# Fitting an antibody to a Serratia zinc ribbon domain-containing protein

A surface that mixes charged, polar and greasy groups poses a chemical problem: a binder gains by covering the greasy parts, but must replace the water it strips from the rest. The site on this zinc ribbon domain-containing protein from Serratia is such a surface, and the binder is an antibody Fv. All structures and binding outcomes here are computed predictions, and none has been measured.

Target: MVIFSKRSQPQVNGTIKCPFCAELINPEAIKCKHCGSDVSEHMASPQSASFSLRDIDYTTLLVRSDNLVSLDDGVVKTLAEKMKKQSKSVYPSHIFAEYQGDVTYVKYLLPSTLQEDFVKRLKYWIGRG

Starting design: VH: EVQLVQSGAEVKKPGESLKISCKGSGYTIASYGMHWVRQAPGQRLEWMGSIYAQLNKIAYNQKFKDRFVFSLDTSVSTAYLQISSLKAEDTAVYYCARSYGTEMDYWGQGTTVTVSS VL: DIQMTQSPSSVSASVGDRVTITCSASQGENVVLNWYQQKPGKAPKLLIYHASTLQSGVPSRFSGSGSGTDFTLTISSLQPEDFATYYCQYIYVGVYTFGGGTKLEIK

Computed backbone of the complex, before any changes:
């Protein structure tokens, strides 16, 4: 069973998407009232499209080859790089913690045999320097 | 508002190629999945695959991995479907559709392709 | 590949009737299921996603239920504008599959 969560909305007049949790916030906010992340320096980056891990098409994480299903490690790497780019912290444990809720949400959409591998590979790529 | 506008109808002969465009407006095209779905006359919808540029991911349904190429040009907010070596069986309406998560929430109007000798 | 059965393939019904359409899959673990409506000559329109969540702007007479391998779309009281073809869409392990469709016709 897929667990539903509140869908994040694209930018609307006078609001923007939190770069960490995807909830709508004031463009001038320095801290997200929904997830508590410090958004001040990230919000000053006009080139960044807002990234929400919860809003990805989770099937992009999967590779089907004949009768086998595995993680697409390249996609996991790309997600980790986006998480690192949007985080104010340089510490992998803090970056992962900022996304804990979203990671858990995505994890349980995956086949059970890949769930722990997803977390392990994501932490690996966040930790690479 | 989100809109997907596709290029016009095509009439082709077997062996030719074509390229269908799907121009997105009202959102950042690379940040969402773009799917291609075809529907032959009187038949069901058939998922062809997707491109998700922000994630560097292209996925093809095994049936469509040989003659069908997806691409996306972010500078003009346009996704493309290229079909080579056209066959009569490729006669169909071809749709682009944006996904938000897994659901295809916005669709292009469709491009009718007729392949006949 | 996942095998899918959408039933019935067609149904003839009157305005005001209750209609139930089912979609069944050969495997049910980690299945995501969405429902679409398609009118002749038009692109499909999303009705329900994640089995039971109604898309914005879709009338409340549409509802979805089910989990695992078996899913149901219900129209509680048919309206004239509901006569269309309905498709379920399974997402399983990175593969998107549309059901065979159910053509709902006026009786």
């Amino acid at each position: 069973m897929v667990i539903f969560s509140k869908r994040s909305q694209p930018q609307v007049n006078g609001t923007i998407k939190c770069p960490f949790c995807a909830e709508l916030i004031n463009p001038e906010a320095i801290k997200c009232k929904h997830c508590g992340s410090d958004v001040s320096e990230h919000m000053a980056s006009p080139q960044s499209a807002s990234f929400s891990l919860r809003d990805i098409d989770y099937t992009t994480l999967l590779v089907r080859s004949d009768n086998l299903v595995s993680l697409d490690d390249g996609v996991v790497k790309t997600l980790a790089e986006k998480m690192k780019k949007q985080s104010k912290s340089v510490y992998p444990s803090h970056i992962f913690a900022e996304y804990q809720g979203d990671v858990t949400y995505v994890k349980y959409l995956l086949p059970s045999t890949l769930q722990e591998d997803f977390v392990k590979r994501l932490k690996y790529w966040i930790g690479r320097g | 508002e989100v809109q997907l506008v596709q290029s016009g109808a095509e009439v082709k002969k077997p062996g030719e190629s074509l390229k269908i465009s799907c121009k997105g407006s009202g959102y950042t095209i690379a940040s969402y999945g773009m799917h291609w779905v075809r529907q032959a006359p009187g038949q069901r919808l058939e998922w062809m695959g997707s491109i998700y540029a922000q994630l560097n991911k292209i996925a093809y349904n095994q049936k469509f991995k040989d003659r069908f190429v997806f691409s996306l040009d972010t500078s003009v907010s346009t996704a493309y479907l290229q079909i080579s070596s056209l066959k009569a069986e490729d006669t169909a309406v071809y749709y682009c559709a944006r996904s938000y998560g897994t659901e295809m929430d916005y669709w292009g109007q469709g491009t009718t392709v007729t392949v006949s000798s | 590949d996942i095998q899918m059965t959408q039933s019935p393939s067609s149904v003839s019904a009157s305005v005001g009737d209750r209609v139930t359409i089912t979609c069944s899959a050969s495997q049910g673990e980690n299945v995501v299921l969405n429902w679409y409506q398609q009118k002749p000559g038009k692109a499909p329109k999303l009705l329900i996603y994640h089995a039971s969540t109604l898309q914005s702007g879709v009338p409340s007479r549409f509802s979805g239920s089910g989990s695992g391998t078996d899913f149901t779309l219900t129209i509680s009281s048919l309206q004239p504008e509901d006569f269309a073809t309905y498709y379920c869409q399974y997402i399983y392990v990175g593969v998107y599959t549309f059901g065979g469709g159910t053509k709902l016709e006026i009786k």

Numbering runs sequentially along each chain rather than following an antibody scheme. At the start, heavy-chain CDR-H2 lies against target D57, T60 and V75, with heavy-chain K57 forming a salt bridge to target D72. Light-chain CDR-L3 reaches target D57, L62, R64 and V69.

## The heavy-chain loops and the periphery

Round 1 combines heavy-chain G101->Y + light-chain Y49->F. The CDR-H3 glycine grazes target D55, I56 and D57, while the framework tyrosine has no steady contact. Predicted affinity falls, and the starting design remains the running best. No reliable pose emerges, so contacts cannot explain the loss.

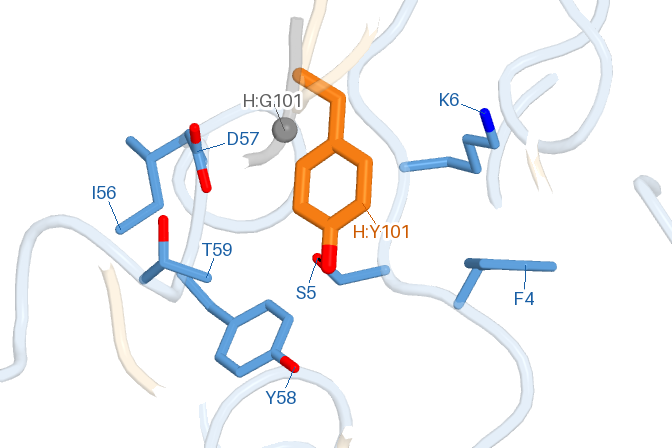
Heavy-chain G101->Y near target I56, D57 and Y58, with the old side chain gray, the new one orange and target residues blue. Throughout, dashed lines are the polar contacts of just the one model drawn; some don't hold up in repeat predictions, and the text doesn't count them.

In round 2, heavy-chain Y52->H + light-chain S52->L replaces a CDR-H2 ring resting on target D57 and T60 and a CDR-L2 serine with no stable contact. Predicted affinity is about unchanged, and neither mutation is kept. The histidine preserves the packing and hydrogen-bonds to D57, but the pose shifts and heavy-chain L55 leaves target V75. Gain and loss may cancel.

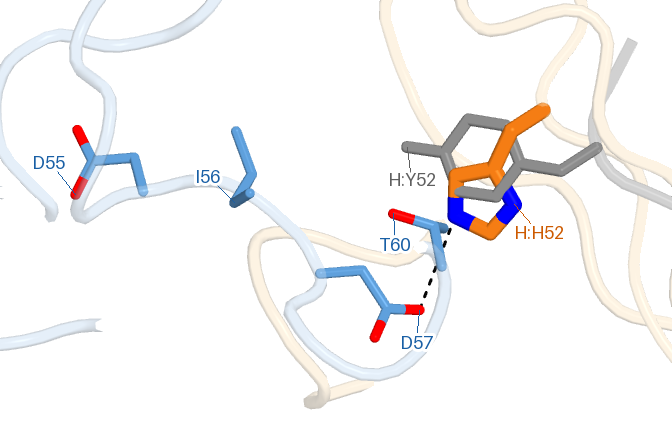
Heavy-chain Y52->H beside target D57 and T60.

Round 3 tries heavy-chain Y32->F in CDR-H1, where the tyrosine only brushes target P10. The design scores level with the running best, which stays. In a shifted pose the phenylalanine meets target C35 and G36, a peripheral contact that apparently adds little.

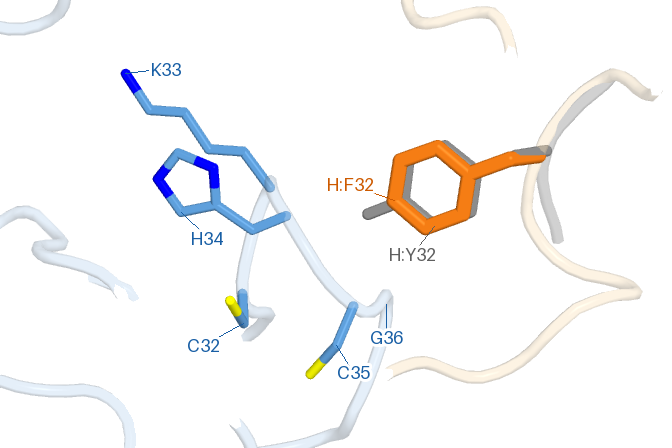
Heavy-chain Y32->F near target C35 and G36, with the old binder laid onto the new pose.

Round 4 makes heavy-chain Q54->Y, replacing a CDR-H2 glutamine that leans on target K82. Predicted affinity rises, giving a new running best. The tyrosine has no steady contact in this model, so its benefit may be indirect: the pose shifts, light-chain N30 hydrogen-bonds to the backbone of target Y108, and light-chain N30 and V32 both settle against target L109.

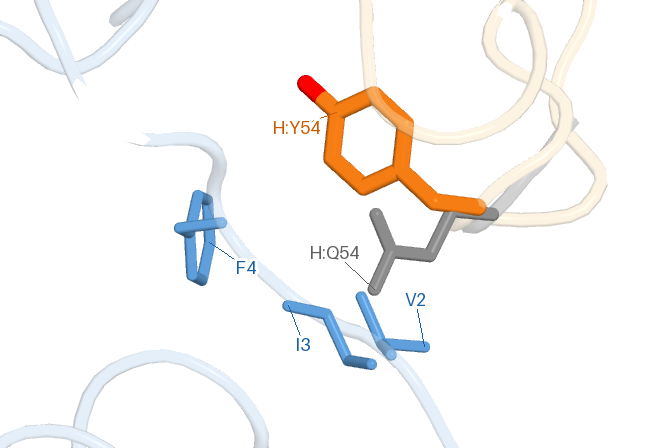
Heavy-chain Q54->Y with target V2, I3 and F4, the old binder laid onto the new pose.

## CDR-L3 and the heavy-chain loops beside it

Round 5 brings light-chain T53->W + Y92->I + V93->I. T53 has no lasting contact and Y92 skims target Y58. V93 packs against target V69 and P111, and its backbone hydrogen-bonds to Y58 and R64. The trio scores below the running best. The tryptophan reaches target K6 and I92 still skims Y58, but I93 retains only V69. The lost hydrogen bonds may matter, though no mutation is isolated.

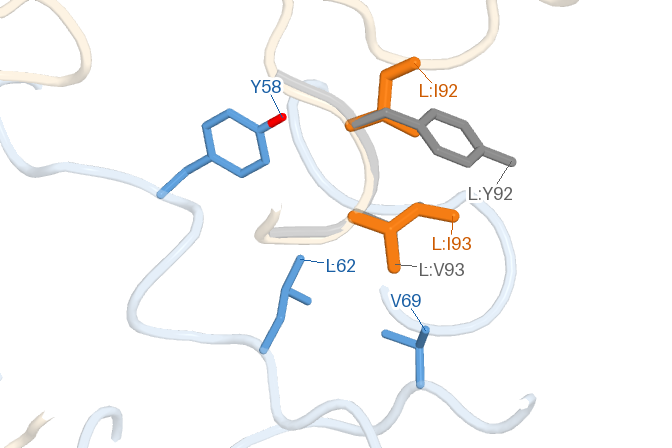
Light-chain V93->I + Y92->I near target Y58, L62 and V69, with the old binder laid onto the new pose.

Round 6 tests heavy-chain G101->R + light-chain Y92->F + G94->Q. All three old residues make only glancing contacts: G101 with target R7 and D55 to D57, Y92 with target Y58, and G94 with target Y58, T59 and L62. The set is predicted to improve binding and becomes the running best. R101 lies against target D55 and I56 and hydrogen-bonds to target Y105, Q94 covers T59 and T60, and F92 grazes R64 and V69. Heavy-chain Y100 also gains a hydrogen bond to target D55. Filling two sparsely occupied spots, one with a positive charge near aspartates, plausibly helps, but the credit is shared.

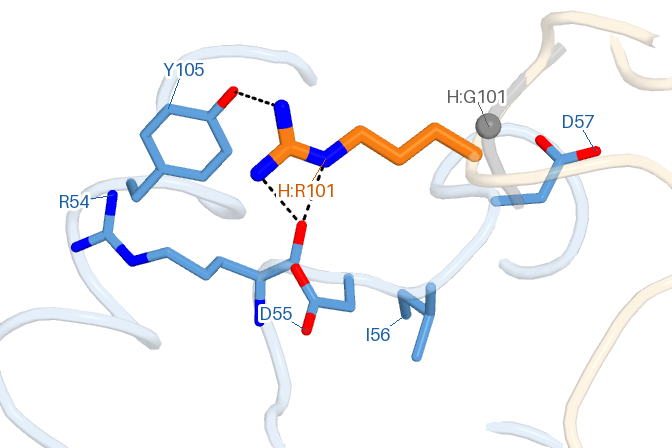
Heavy-chain G101->R near target D55, I56 and Y105, with the old binder laid onto the new pose.

Round 7 applies heavy-chain Y52->F + L55->R. Y52 now hydrogen-bonds to target D57 while packing on it and T60, and L55 covers target T60, V75 and L79. Predicted affinity falls. In a different pose, F52 hardly reaches D57, while R55 forms a salt bridge with it and hydrogen-bonds to target T59. These new bonds probably fail to repay the lost hydroxyl and hydrophobic cover.

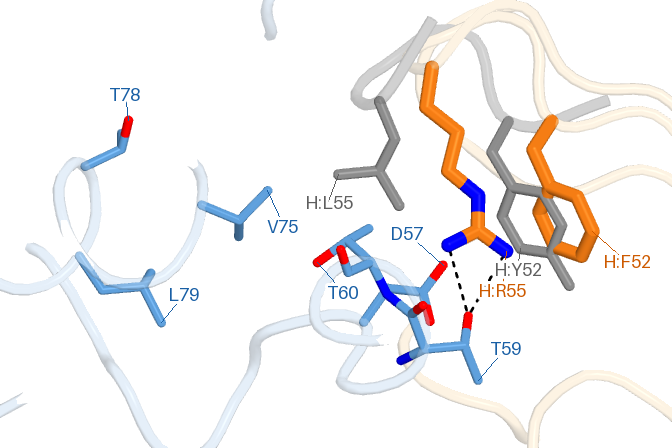
Heavy-chain L55->R + Y52->F near target D57, T60, V75 and L79.

Round 8 joins heavy-chain T28->S + R101->V + light-chain Q27->L. T28 has no regular partner, Q27 brushes target R64, and R101 holds target D55, I56 and Y105. The combination is predicted to impair binding. S28 and L27 make no steady contact, and V101 rests on target Y58 instead. Losing the arginine's reach and charge is the likeliest cause.

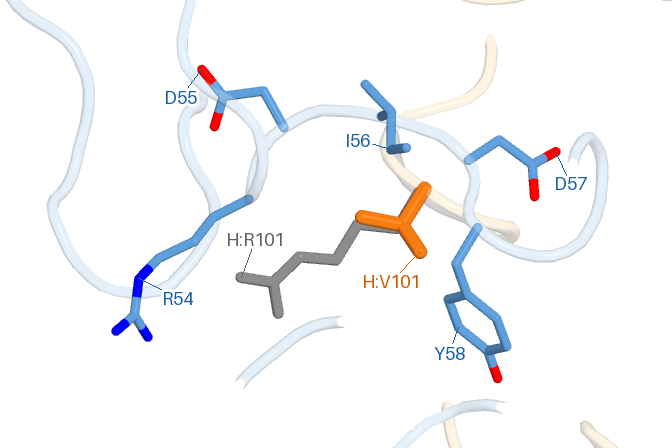
Heavy-chain R101->V near target D55, I56 and Y58, with the old binder laid onto the new pose.

Round 9 makes light-chain V93->A + Q94->S. The valine touches target L62, V63, R64 and V69, and the glutamine lies on target T59 and T60. The pair scores above the running best and replaces it. A93 keeps L62 and V63, while S94 keeps T60 and uses its backbone to hydrogen-bond with T59, including a backbone-to-backbone bond. Light-chain F92 now packs against target V69. Smaller side chains may let the loop sit close enough for main-chain pairing.

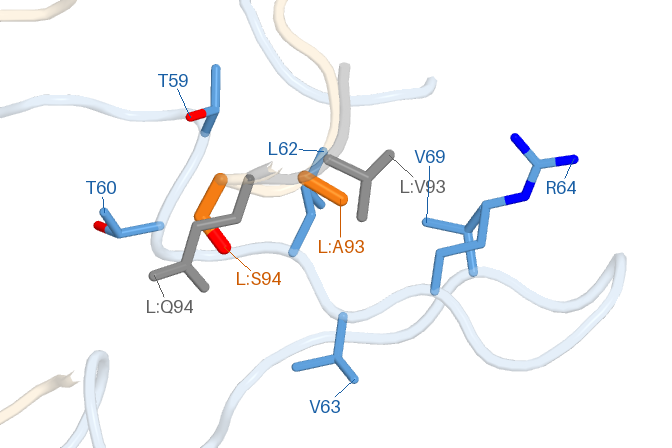
Light-chain V93->A + Q94->S along target T59, T60, L62 and V63.

## CDR-L1 and the central contacts

Round 10 tries heavy-chain Y54->A + Y100->F + light-chain N30->F. By now Y54 rests on target I56 and hydrogen-bonds to the D57 backbone, and Y100 packs and hydrogen-bonds with target D55. N30 bonds to the backbone of target L109 and L110 and touches P111. Predicted affinity falls. A54 only grazes target T78 and K82, while F100 and F30 keep their packing on D55 and P111. Each position loses hydrogen bonding, which likely outweighs a new salt bridge from heavy-chain R101 to target D55.

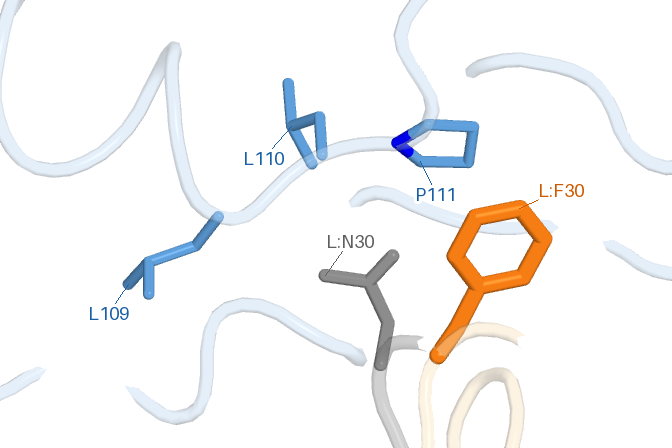
Light-chain N30->F beside target L109, L110 and P111.

Round 11 pairs heavy-chain R101->P + light-chain N30->Y, changing the arginine on target D55 and I56 and the asparagine bonded to the target L109 and L110 backbone. The design scores far below the running best. P101 scarcely meets I56 and D57. Y30 packs against target L110 and P111 and bonds to the S112 backbone instead. Proline removes a charge and may distort CDR-H3, although either mutation could contribute.

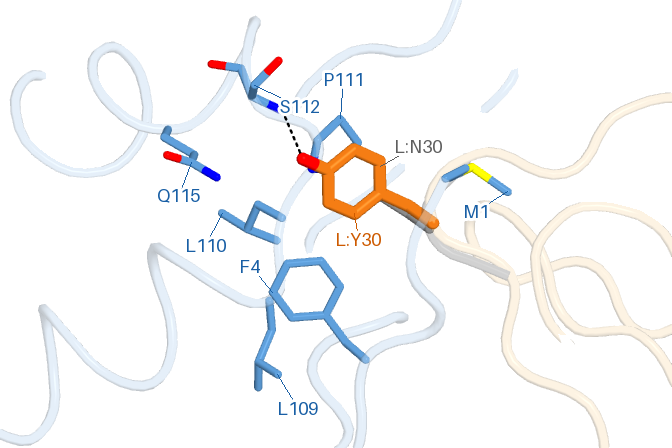
Light-chain N30->Y near target L110, P111 and S112, with the old binder laid onto the new pose.

Round 12 makes heavy-chain Y100->G alone, removing the side chain that packs and hydrogen-bonds with target D55. This is predicted to impair binding. The glycine merely brushes target D57, and light-chain S94 slips off target T60. The tyrosine seems to help hold the pose through its grip on D55.

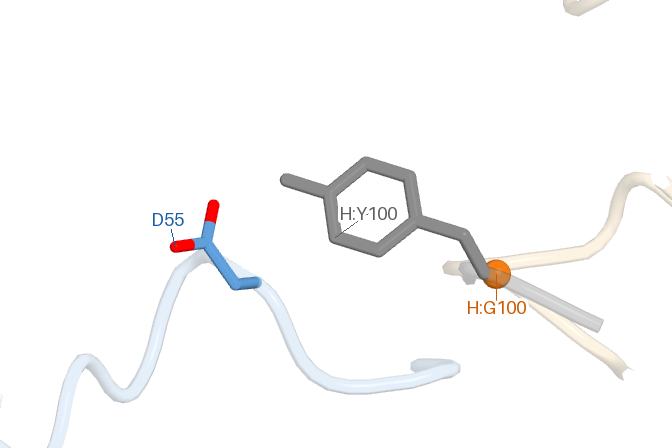
Heavy-chain Y100->G beside target D55.

Round 13 tests light-chain A93->R, where alanine sits against target L62 and V63. Predicted affinity falls. The arginine touches only target V69, and the shifted pose breaks the bond from heavy-chain Y54 to the target D57 backbone. A long cation probably fits poorly on this hydrophobic strand, next to target R64.

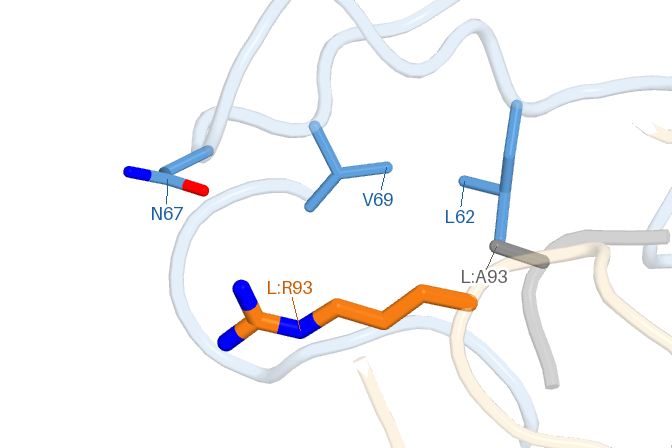
Light-chain A93->R near target L62 and V69, with the old binder laid onto the new pose.

In round 14, heavy-chain Y54->I replaces the tyrosine that engages target I56 and the D57 backbone. It scores below the running best. Isoleucine leans on target K82, as the original glutamine did, and heavy-chain Y52 loses its hydrogen bond to target D57. Hydrophobicity alone appears insufficient without tyrosine's reach and hydroxyl.

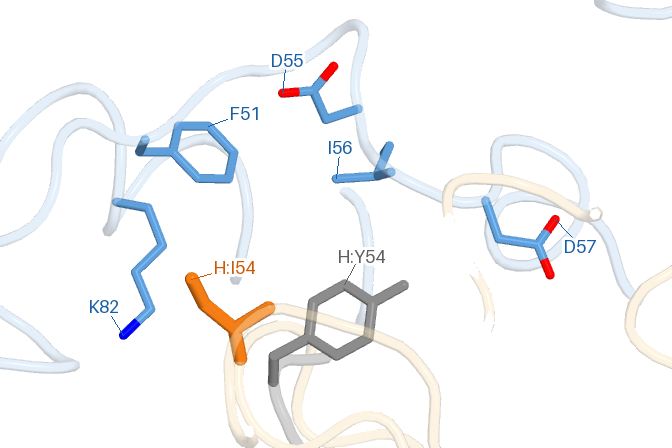
Heavy-chain Y54->I among target I56, D57 and K82.

Round 15 combines light-chain N30->H + S94->G. N30 bonds to the target L109 and L110 backbone, and S94 pairs with target T59 and touches T60. The pair is predicted to impair binding. H30 packs against L110 and P111 without those bonds, and G94 barely reaches T59. Since serine bonded through its backbone, glycine's flexibility may undo the pairing, but the two effects cannot be separated.

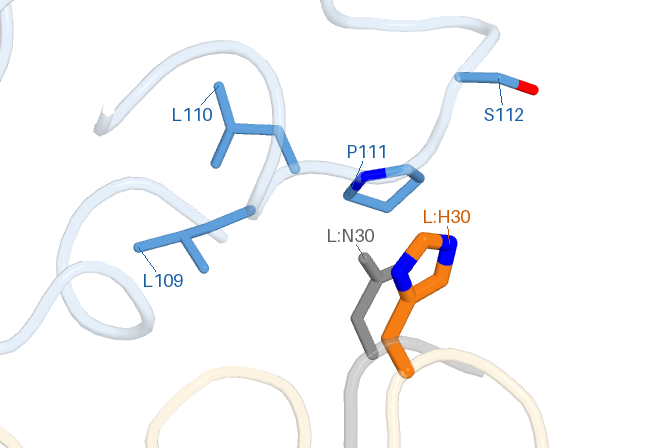
Light-chain N30->H beside target L109, L110 and P111.

## Around target D57

Round 16 makes heavy-chain Y52->R, replacing the tyrosine that hydrogen-bonds to target D57 and packs on D57 and T60. Predicted affinity falls. Arginine keeps the packing and forms a salt bridge with D57, yet heavy-chain Y54 loses its bond to that residue's backbone. A polar ring, whether tyrosine or histidine, may support the neighboring contacts better than a flexible chain.

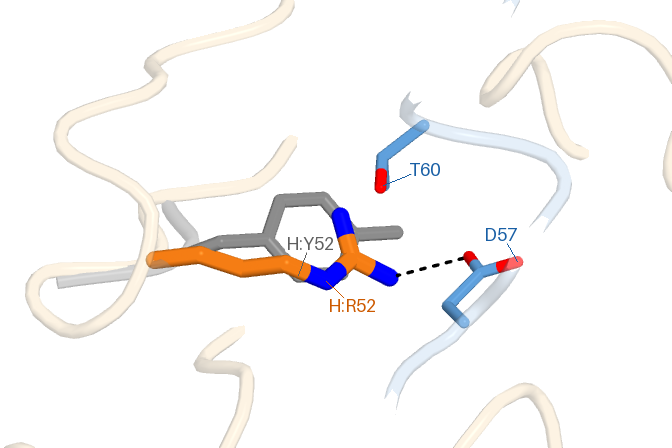
Heavy-chain Y52->R beside target D57 and T60.

Round 17 makes light-chain Y96->R, replacing a CDR-L3 tyrosine that also hydrogen-bonds to target D57. The design scores above the running best and is kept. Arginine forms a salt bridge with D57, while light-chain N30 loses its bond to the target L109 backbone. From this position, a charge can apparently pair with the aspartate while leaving the CDR-H2 hydrogen bonds intact.

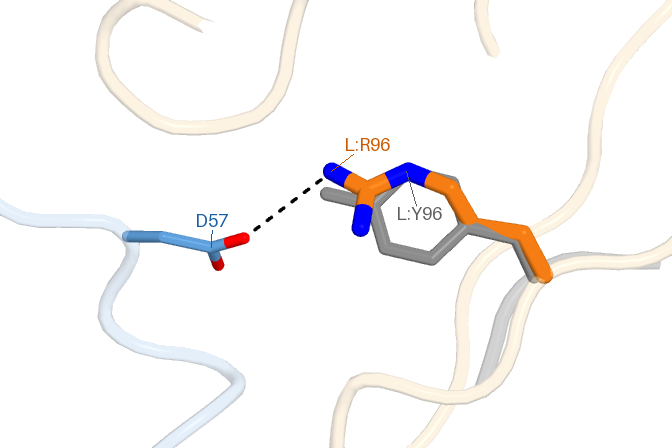
Light-chain Y96->R beside target D57.

## The assembled interface

The round 17 design is the overall best, with predicted affinity far above the start and a confidently modelled interface. It carries heavy-chain Q54->Y + G101->R and light-chain Y92->F + V93->A + G94->S + Y96->R.

Final design: VH: EVQLVQSGAEVKKPGESLKISCKGSGYTIASYGMHWVRQAPGQRLEWMGSIYAYLNKIAYNQKFKDRFVFSLDTSVSTAYLQISSLKAEDTAVYYCARSYRTEMDYWGQGTTVTVSS VL: DIQMTQSPSSVSASVGDRVTITCSASQGENVVLNWYQQKPGKAPKLLIYHASTLQSGVPSRFSGSGSGTDFTLTISSLQPEDFATYYCQYIFASVRTFGGGTKLEIK

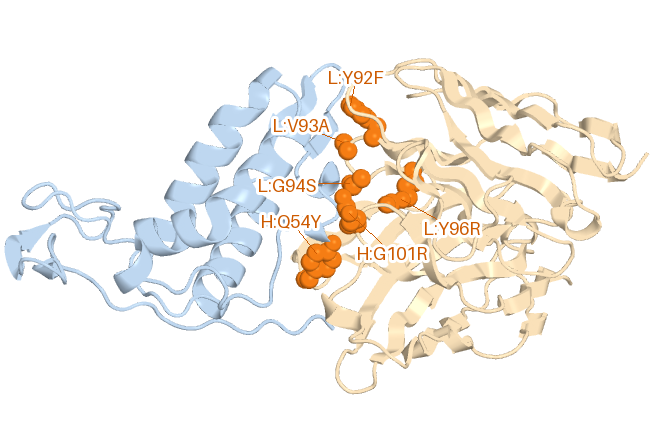
The final complex, with the target pale blue, the binder pale orange and side chains that differ from the start as orange spheres.

The predictions favor a binder centered on target D55 to T60. Target D57 is best served by tyrosines at heavy-chain 52 and 54, bonding to its side chain and backbone, together with arginine at light-chain 96. Target D55 and I56 suit heavy-chain Y100 and R101. Throughout the successive best designs, heavy-chain L55 and K57 are retained, finally covering target T60 and V75, with the lysine pairing with D72.

Along target T59 to V69, the models prefer light-chain F92 followed by small residues, alanine at 93 and serine at 94, which allow backbone pairing. At light-chain 30, asparagine is the safer choice, though the rings tried there always came with other mutations.

The predictions argue against stripping the heavy-chain tyrosines of their hydrogen bonds, placing valine or proline at heavy-chain 101, or crowding light-chain 93. They also caution against adding arginine wherever it can reach an aspartate: designs bridging to target D57 from heavy-chain 52 or 55 score lower, and only the bridge from light-chain 96 is predicted to improve binding.